Designing a minibinder against an EthD domain-containing protein

The target is an EthD domain-containing protein from Chaetothyriales.

Target sequence: MSYITMVAYPAVADAKFNLQYYTNNHMQLVTKYWTEYGLLHWRVITFDAGPDGSKPYSVASTMTWKSIEGFQKAMASKSAAELVADLENFSDQPPIFLIGHVAASG

Starting binder sequence: ENEEEENKKIIKKIIYLLQILQQFVAIQEYQLEEVEAEADDDDDDDEEKEEKKKMIEKLSSAIGFVKILIEKLRKILEKVIKRNQ

Predicted structure:
Amino acid sequence: MSYITMVAYPAVADAKFNLQYYTNNHMQLVTKYWTEYGLLHWRVITFDAGPDGSKPYSVASTMTWKSIEGFQKAMASKSAAELVADLENFSDQPPIFLIGHVAASG
Amino acid sequence: ENEEEENKKIIKKIIYLLQILQQFVAIQEYQLEEVEAEADDDDDDDEEKEEKKKMIEKLSSAIGFVKILIEKLRKILEKVIKRNQ
Repeated sequence: MSYITMVAYPAVADAKFNLQYYTNNHMQLVTKYWTEYGLLHWRVITFDAGPDGSKPYSVASTMTWKSIEGFQKAMASKSAAELVADLENFSDQPPIFLIGHVAASG
Repeated sequence: ENEEEENKKIIKKIIYLLQILQQFVAIQEYQLEEVEAEADDDDDDDEEKEEKKKMIEKLSSAIGFVKILIEKLRKILEKVIKRNQ
């Protein structure tokens, strides 16, 4: 069963996010390290403001895993700690993490 | 002075890393609980039981490593805060 992870970064006032580093450096390391664990693909989303003008998050990534077992291996790997340490190189805000199974697709 | 301002920057960086590492280890612990719950499944064959046992060992080791890193960062934070007082 496919497994999904999402990492979302808050759009608080004066938040700094380096999108170029995230897409060209950080996510490339993710691909390099975690393809062997069944990472199938990722997407980076830059959010628009909602109809009320608010934007609670600025950037998120989604990652699709072949299985939860692959994600568990990634979480057990030394590369996970390296990727966590890399977050400060593109974001001054801690993200939120969302994880779960695909319940349906169309 | 410049040293006091640099110490405040170090404090902010350590707090940032601790926040992220604590979320990360919580994810690892949740995954360990999932594997441990599945290891009690009587329908598993010997190969499946061995694979789950290896995953438990690997996750436990990784959790231990991250917890050591968190503890080291907390001790550094404690020392830097003490110097600013």

All structures and binding outcomes here are computed predictions, and none has been checked by experiment.

The first round combines I27R, M55D and L59Y, and gives a far poorer predicted binder, with no reliable placement on the target. In the parent sequence, I27 on the first helix rests against target F71, M75 and F97, while on the second helix M55 lies along target Q72 and K73 and L59 covers target M75 and A76. A charged arginine in that hydrophobic patch is a plausible culprit, though any of the three could contribute.

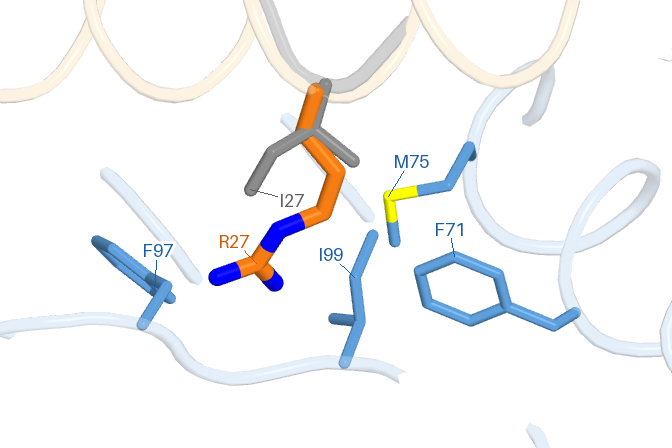
I27R laid onto the parent's pose near target F71, M75, F97 and I99, with the old side chain gray, the new one orange and the target's residues blue. Throughout, dashed lines are the polar contacts of just the one model drawn; the text counts only contacts that most of the models share.

Round two pairs I20P with L59A, and is expected to hurt badly. Binder I20 normally nestles among target V84, L87, P94 and P95, but this variant finds no convincing docked position. Proline probably disturbs the first helix, and alanine leaves less side chain to cover target M75 and A76.

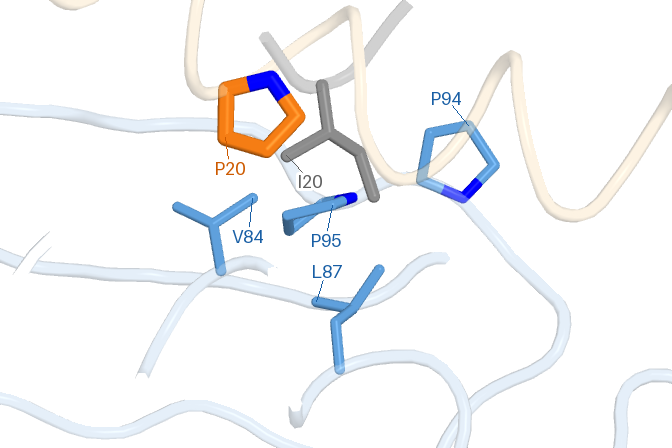
I20P with target V84, L87, P94 and P95.

The third round tries E34Q, which is predicted to boost binding. Both side chains only graze target Q72 from the first helix, so the contacts do not explain the gain. Removing a negative charge from an acidic stretch of the binder may help. E34Q enters the parent sequence.

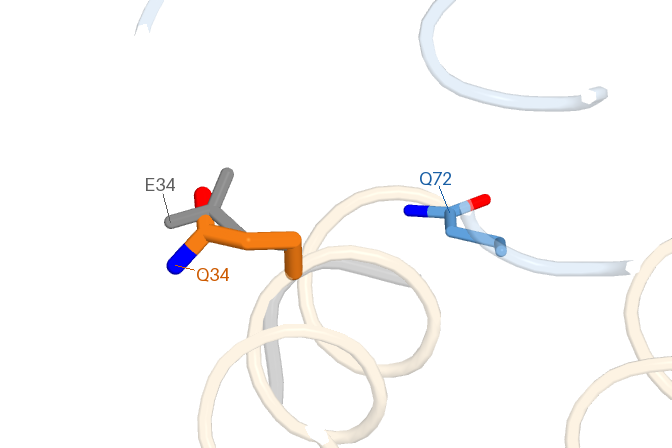
E34Q beside target Q72.

Q31H, in round four, is predicted to diminish binding sharply. Binder Q31 hydrogen-bonds to target Y3 and Q72 while lying against F71 and Q72. Histidine keeps the packing but makes neither bond, presumably because its rigid ring cannot put polar atoms where the amide does. Binder Q23 picks up contacts with target I96 and the F97 backbone, but binder Q28 loses its bond to the target M75 backbone, and binder Y16 and F24 slip off target E88 and A80, respectively.

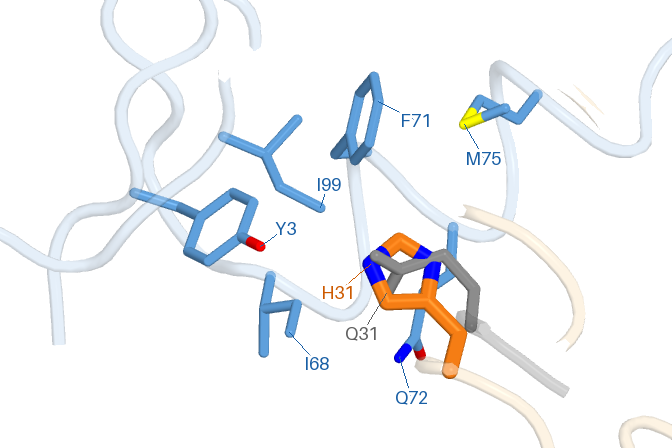
Q31H among target Y3, I68, F71, Q72, M75 and I99.

Round five brings Y16F and Q19E, and the result is a better predicted binder. On the first helix, Y16 hydrogen-bonds to the backbone of target L87 and S91 and leans on E88, D92, Q93 and P94. Phenylalanine gives up the bonds yet lies against all of those residues, suggesting that the hydroxyl is dispensable. Binder position 19 touches target P94 before and after. Neither substitution can be credited separately, and both are kept.

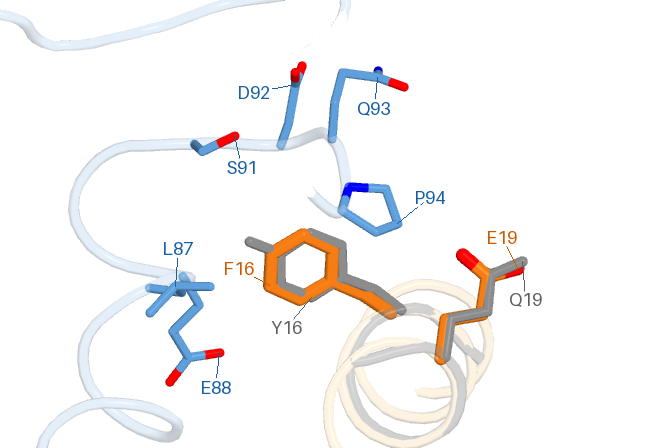
Y16F and Q19E with target L87, E88, S91, D92, Q93 and P94.

In round six, M55L leaves predicted binding essentially unchanged. Like methionine, leucine lies along target Q72 and K73, whose carbon stems seem to accept either aliphatic partner. The parent sequence keeps M55.

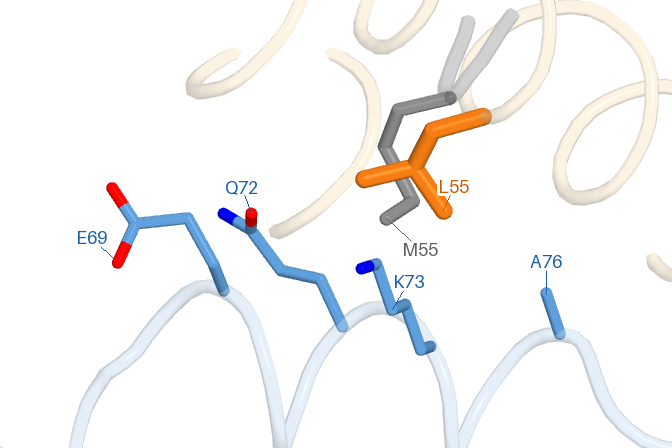
M55L near target E69, Q72, K73 and A76.

Round seven tests L59M and yields a much poorer predicted binder. Leucine sits on target M75 and A76, whereas methionine leaves both for Q72. Hydrophobicity alone appears insufficient here, and leucine's compact, branched shape probably fits this part of the target helix better.

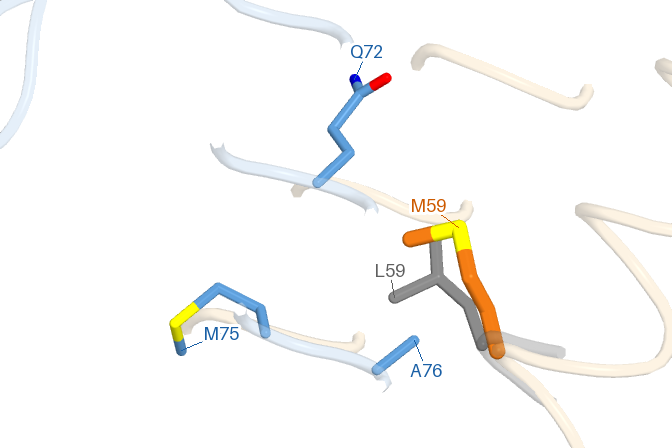
L59M with target Q72, M75 and A76.

K13R, V35A and M55Y come together in round eight and are expected to hurt severely, leaving the binder without a dependable pose. In the parent, K13 only brushes target E88, and V35 does the same to target Q72. M55 has the more substantial contact, with target Q72 and K73, so crowding by tyrosine is a reasonable but unisolated explanation.

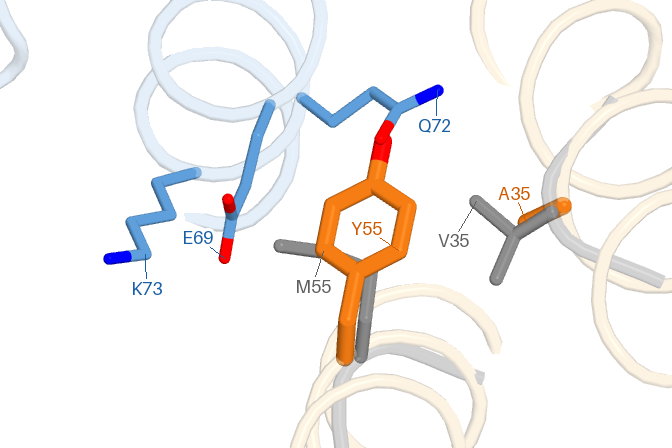
M55Y and V35A laid onto the parent's pose near target E69, Q72 and K73.

The ninth round makes F24L, which is expected to help. Phenylalanine reaches from the first helix to target M75, A80 and V84. Leucine lets go of M75 and settles on A80, A81 and V84. A surface made of such small side chains may suit a compact aliphatic residue better than a broad ring. L24 is carried forward.

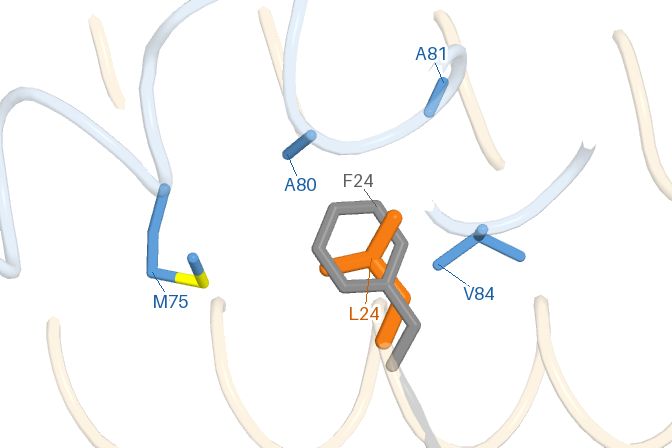
F24L with target M75, A80, A81 and V84.

Round ten combines L17T with L59M and is predicted to diminish binding. On the first helix, L17 skims target V84 and A85, and threonine just as lightly skims V84 and E88. Methionine again gives up leucine's seat on target M75 and A76, keeping only glancing contact with Q72 and A76. Binder I20 gains target F97, but the result is consistent with the earlier cost of L59M alone.

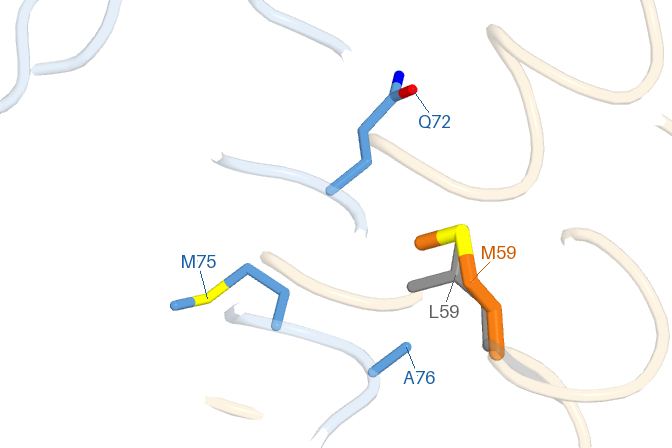
L59M near target Q72, M75 and A76.

With F16V, I20V and N84L, round eleven produces a better predicted binder. Binder position 16 gives up its broad contact with target L87, E88 and S91 through Q93, retaining only P94. V20 keeps isoleucine's partners, target V84, L87 and P95, and adds P94 and F97, while binder L17 now rests on target V84. Smaller side chains may let the first helix seat more closely. Binder position 84, on the second helix, has no lasting target contact in either form. Their separate effects are unknown, and all three join the parent sequence.

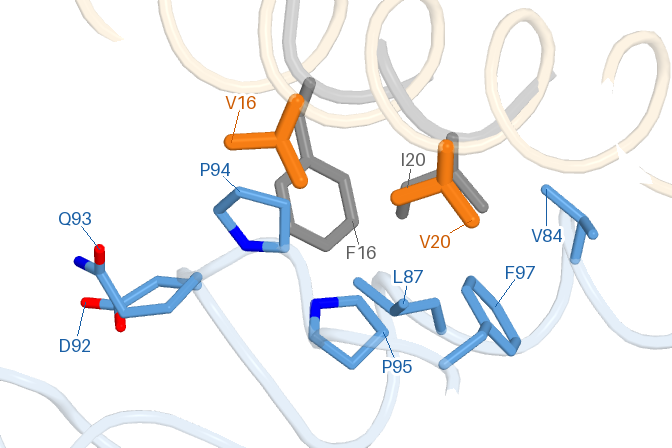
I20V and F16V with target V84, L87, D92, Q93, P94, P95 and F97.

L17I, in round twelve, makes no appreciable difference to predicted binding. Either isomer supplies a hydrophobic contact to target V84. Elsewhere, binder Q28 gains packing against target M75, binder V20 loses target P95, and binder E38 is no longer close to the like-charged target E69. These shifts may offset one another. L17 stays.

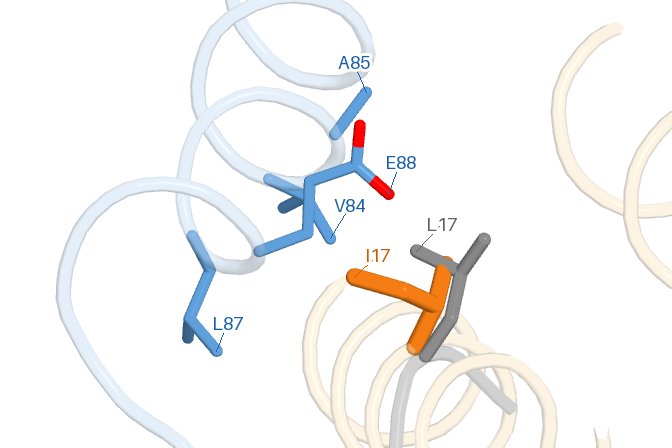
L17I near target V84, A85, L87 and E88.

Round thirteen introduces V16K, V35H and L59I, which are predicted to diminish binding greatly. No trustworthy complex emerges. Lysine puts a charge where valine meets the nonpolar ring of target P94, histidine adds bulk near target Q72, and isoleucine alters the shape that covers target M75 and A76. The blame cannot be divided among them.

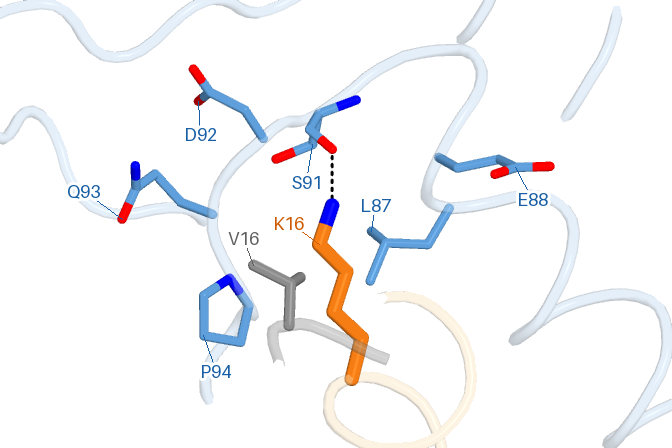
V16K with target L87, E88, S91, D92, Q93 and P94.

In round fourteen, R83L is expected neither to help nor to hurt. The position lies near the end of the binder's second helix, and neither residue stays in contact with the target, which fits the neutral result. The parent sequence retains R83.

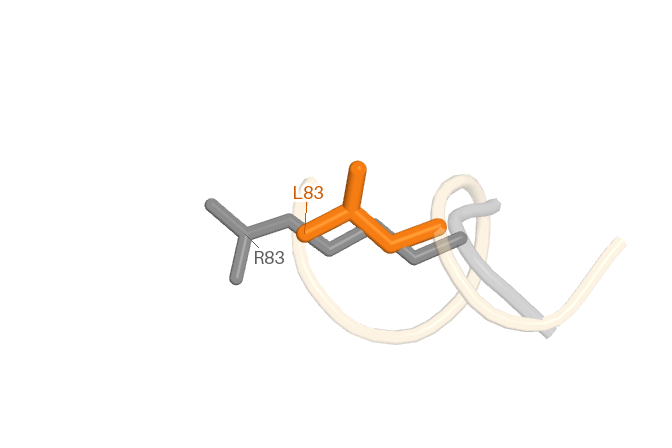
R83L, with no target residue close enough to be drawn.

Round fifteen makes K12E, L17D and I27E, a far poorer predicted binder that has no well-defined position on the target. Binder K12 lies at the fringe of target D92 and Q93, so glutamate there could be repelled by D92. The other substitutions put carboxylates against nonpolar surfaces, where L17 meets target V84 and I27 meets target F71, M75, F97 and I99. Stripping water from those charges is probably costly.

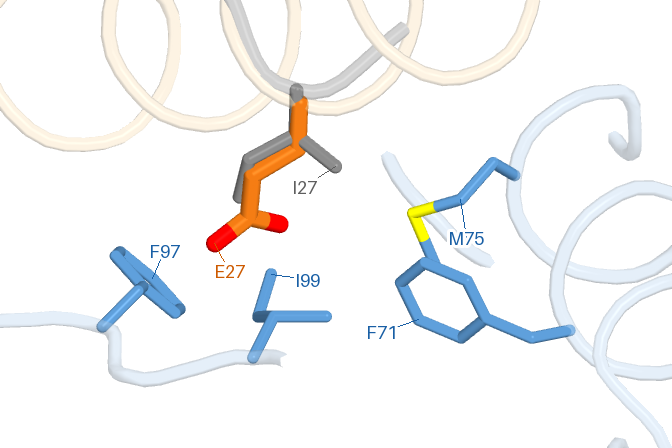
I27E laid onto the parent's pose beside target F71, M75, F97 and I99.

L17F, L24Q and M55F, in round sixteen, are expected to hurt considerably, and the modelled docking becomes unreliable. Rings replace the aliphatic binder side chains on target V84 and on target Q72 and K73, while a polar amide replaces the leucine on target A80, A81 and V84. Crowding, lost hydrophobic contact or both could be responsible.

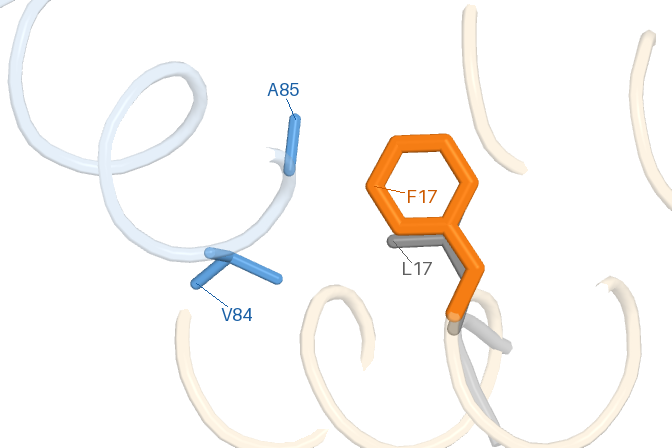
L17F laid onto the parent's pose near target V84 and A85.

Round seventeen tries E19L, which is predicted to diminish binding steeply. Glutamate touches target P94, but leucine lands on target M75, F97 and I99, with the binder in a different pose. That is the patch binder I27 normally occupies, so an extra hydrophobic residue may invite a competing, less favorable arrangement. Glutamine and glutamate both leave this position beside P94.

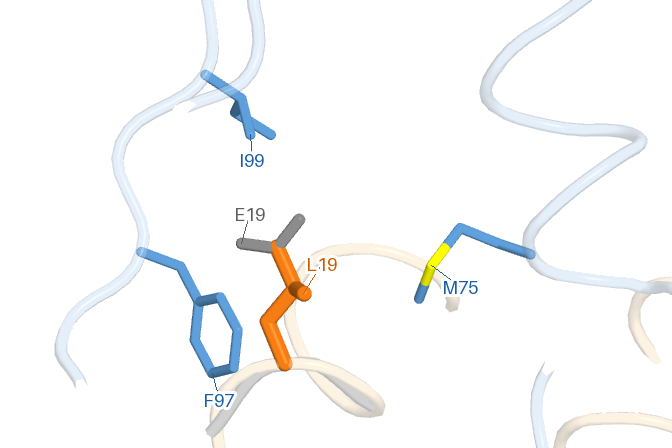
E19L with target M75, F97 and I99, the old binder laid onto the new pose.

Round eighteen pairs V20F with A62Y and gives a much poorer predicted binder, whose placement is uncertain. Binder V20 fits among target V84, L87, P94, P95 and F97, and A62 on the second helix sits against target A76. Both substitutions put large rings where small side chains make close contact, so either could push the partners apart.

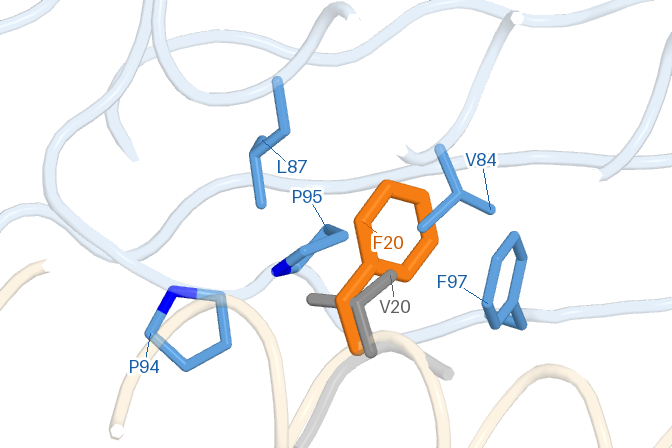
V20F among target V84, L87, P94, P95 and F97.

The best design overall comes from round eleven and differs from the start by Y16V, Q19E, I20V, F24L, E34Q and N84L. It is a far better predicted binder than the starting sequence, and its interface is modelled with confidence.

Final binder sequence: ENEEEENKKIIKKIIVLLEVLQQLVAIQEYQLEQVEAEADDDDDDDEEKEEKKKMIEKLSSAIGFVKILIEKLRKILEKVIKRLQ

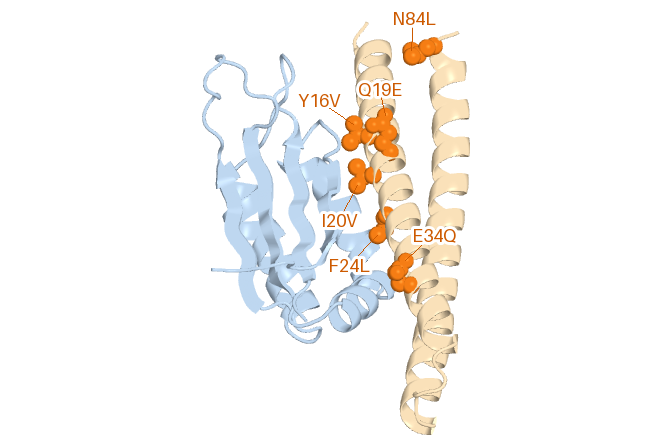
The final complex, with the target pale blue, the binder pale orange and the side chains that differ from the start shown as orange spheres.

Against this target, the predictions favor a first helix lined with modestly sized aliphatic side chains. Binder V20 sits among target V84, L87, P94, P95 and F97, L24 covers target A80, A81 and V84, and I27 meets target F71, M75, F97 and I99. Alongside them, binder V16 touches target P94, while L21 and either leucine or isoleucine at 17 rest on target V84. On the second helix, the predictions favor leucine at 59 over target M75 and A76, with a small A62 next to it, and accept methionine or leucine at 55 along target Q72 and K73.

The favored polar residues are just as specific. Binder Q31 hydrogen-bonds to target Y3 and Q72, and Q23 and Q28 bond to the backbone of target P95 and M75, respectively. Position 19 does best kept polar, and glutamine is preferred to glutamate at 34. The clearest things to avoid, each predicted to be costly on its own, are histidine at 31, methionine at 59 and leucine at 19. The combined substitutions also argue, less directly, against charges on the hydrophobic face, proline within the first helix and large rings at positions 17, 20, 55 and 62.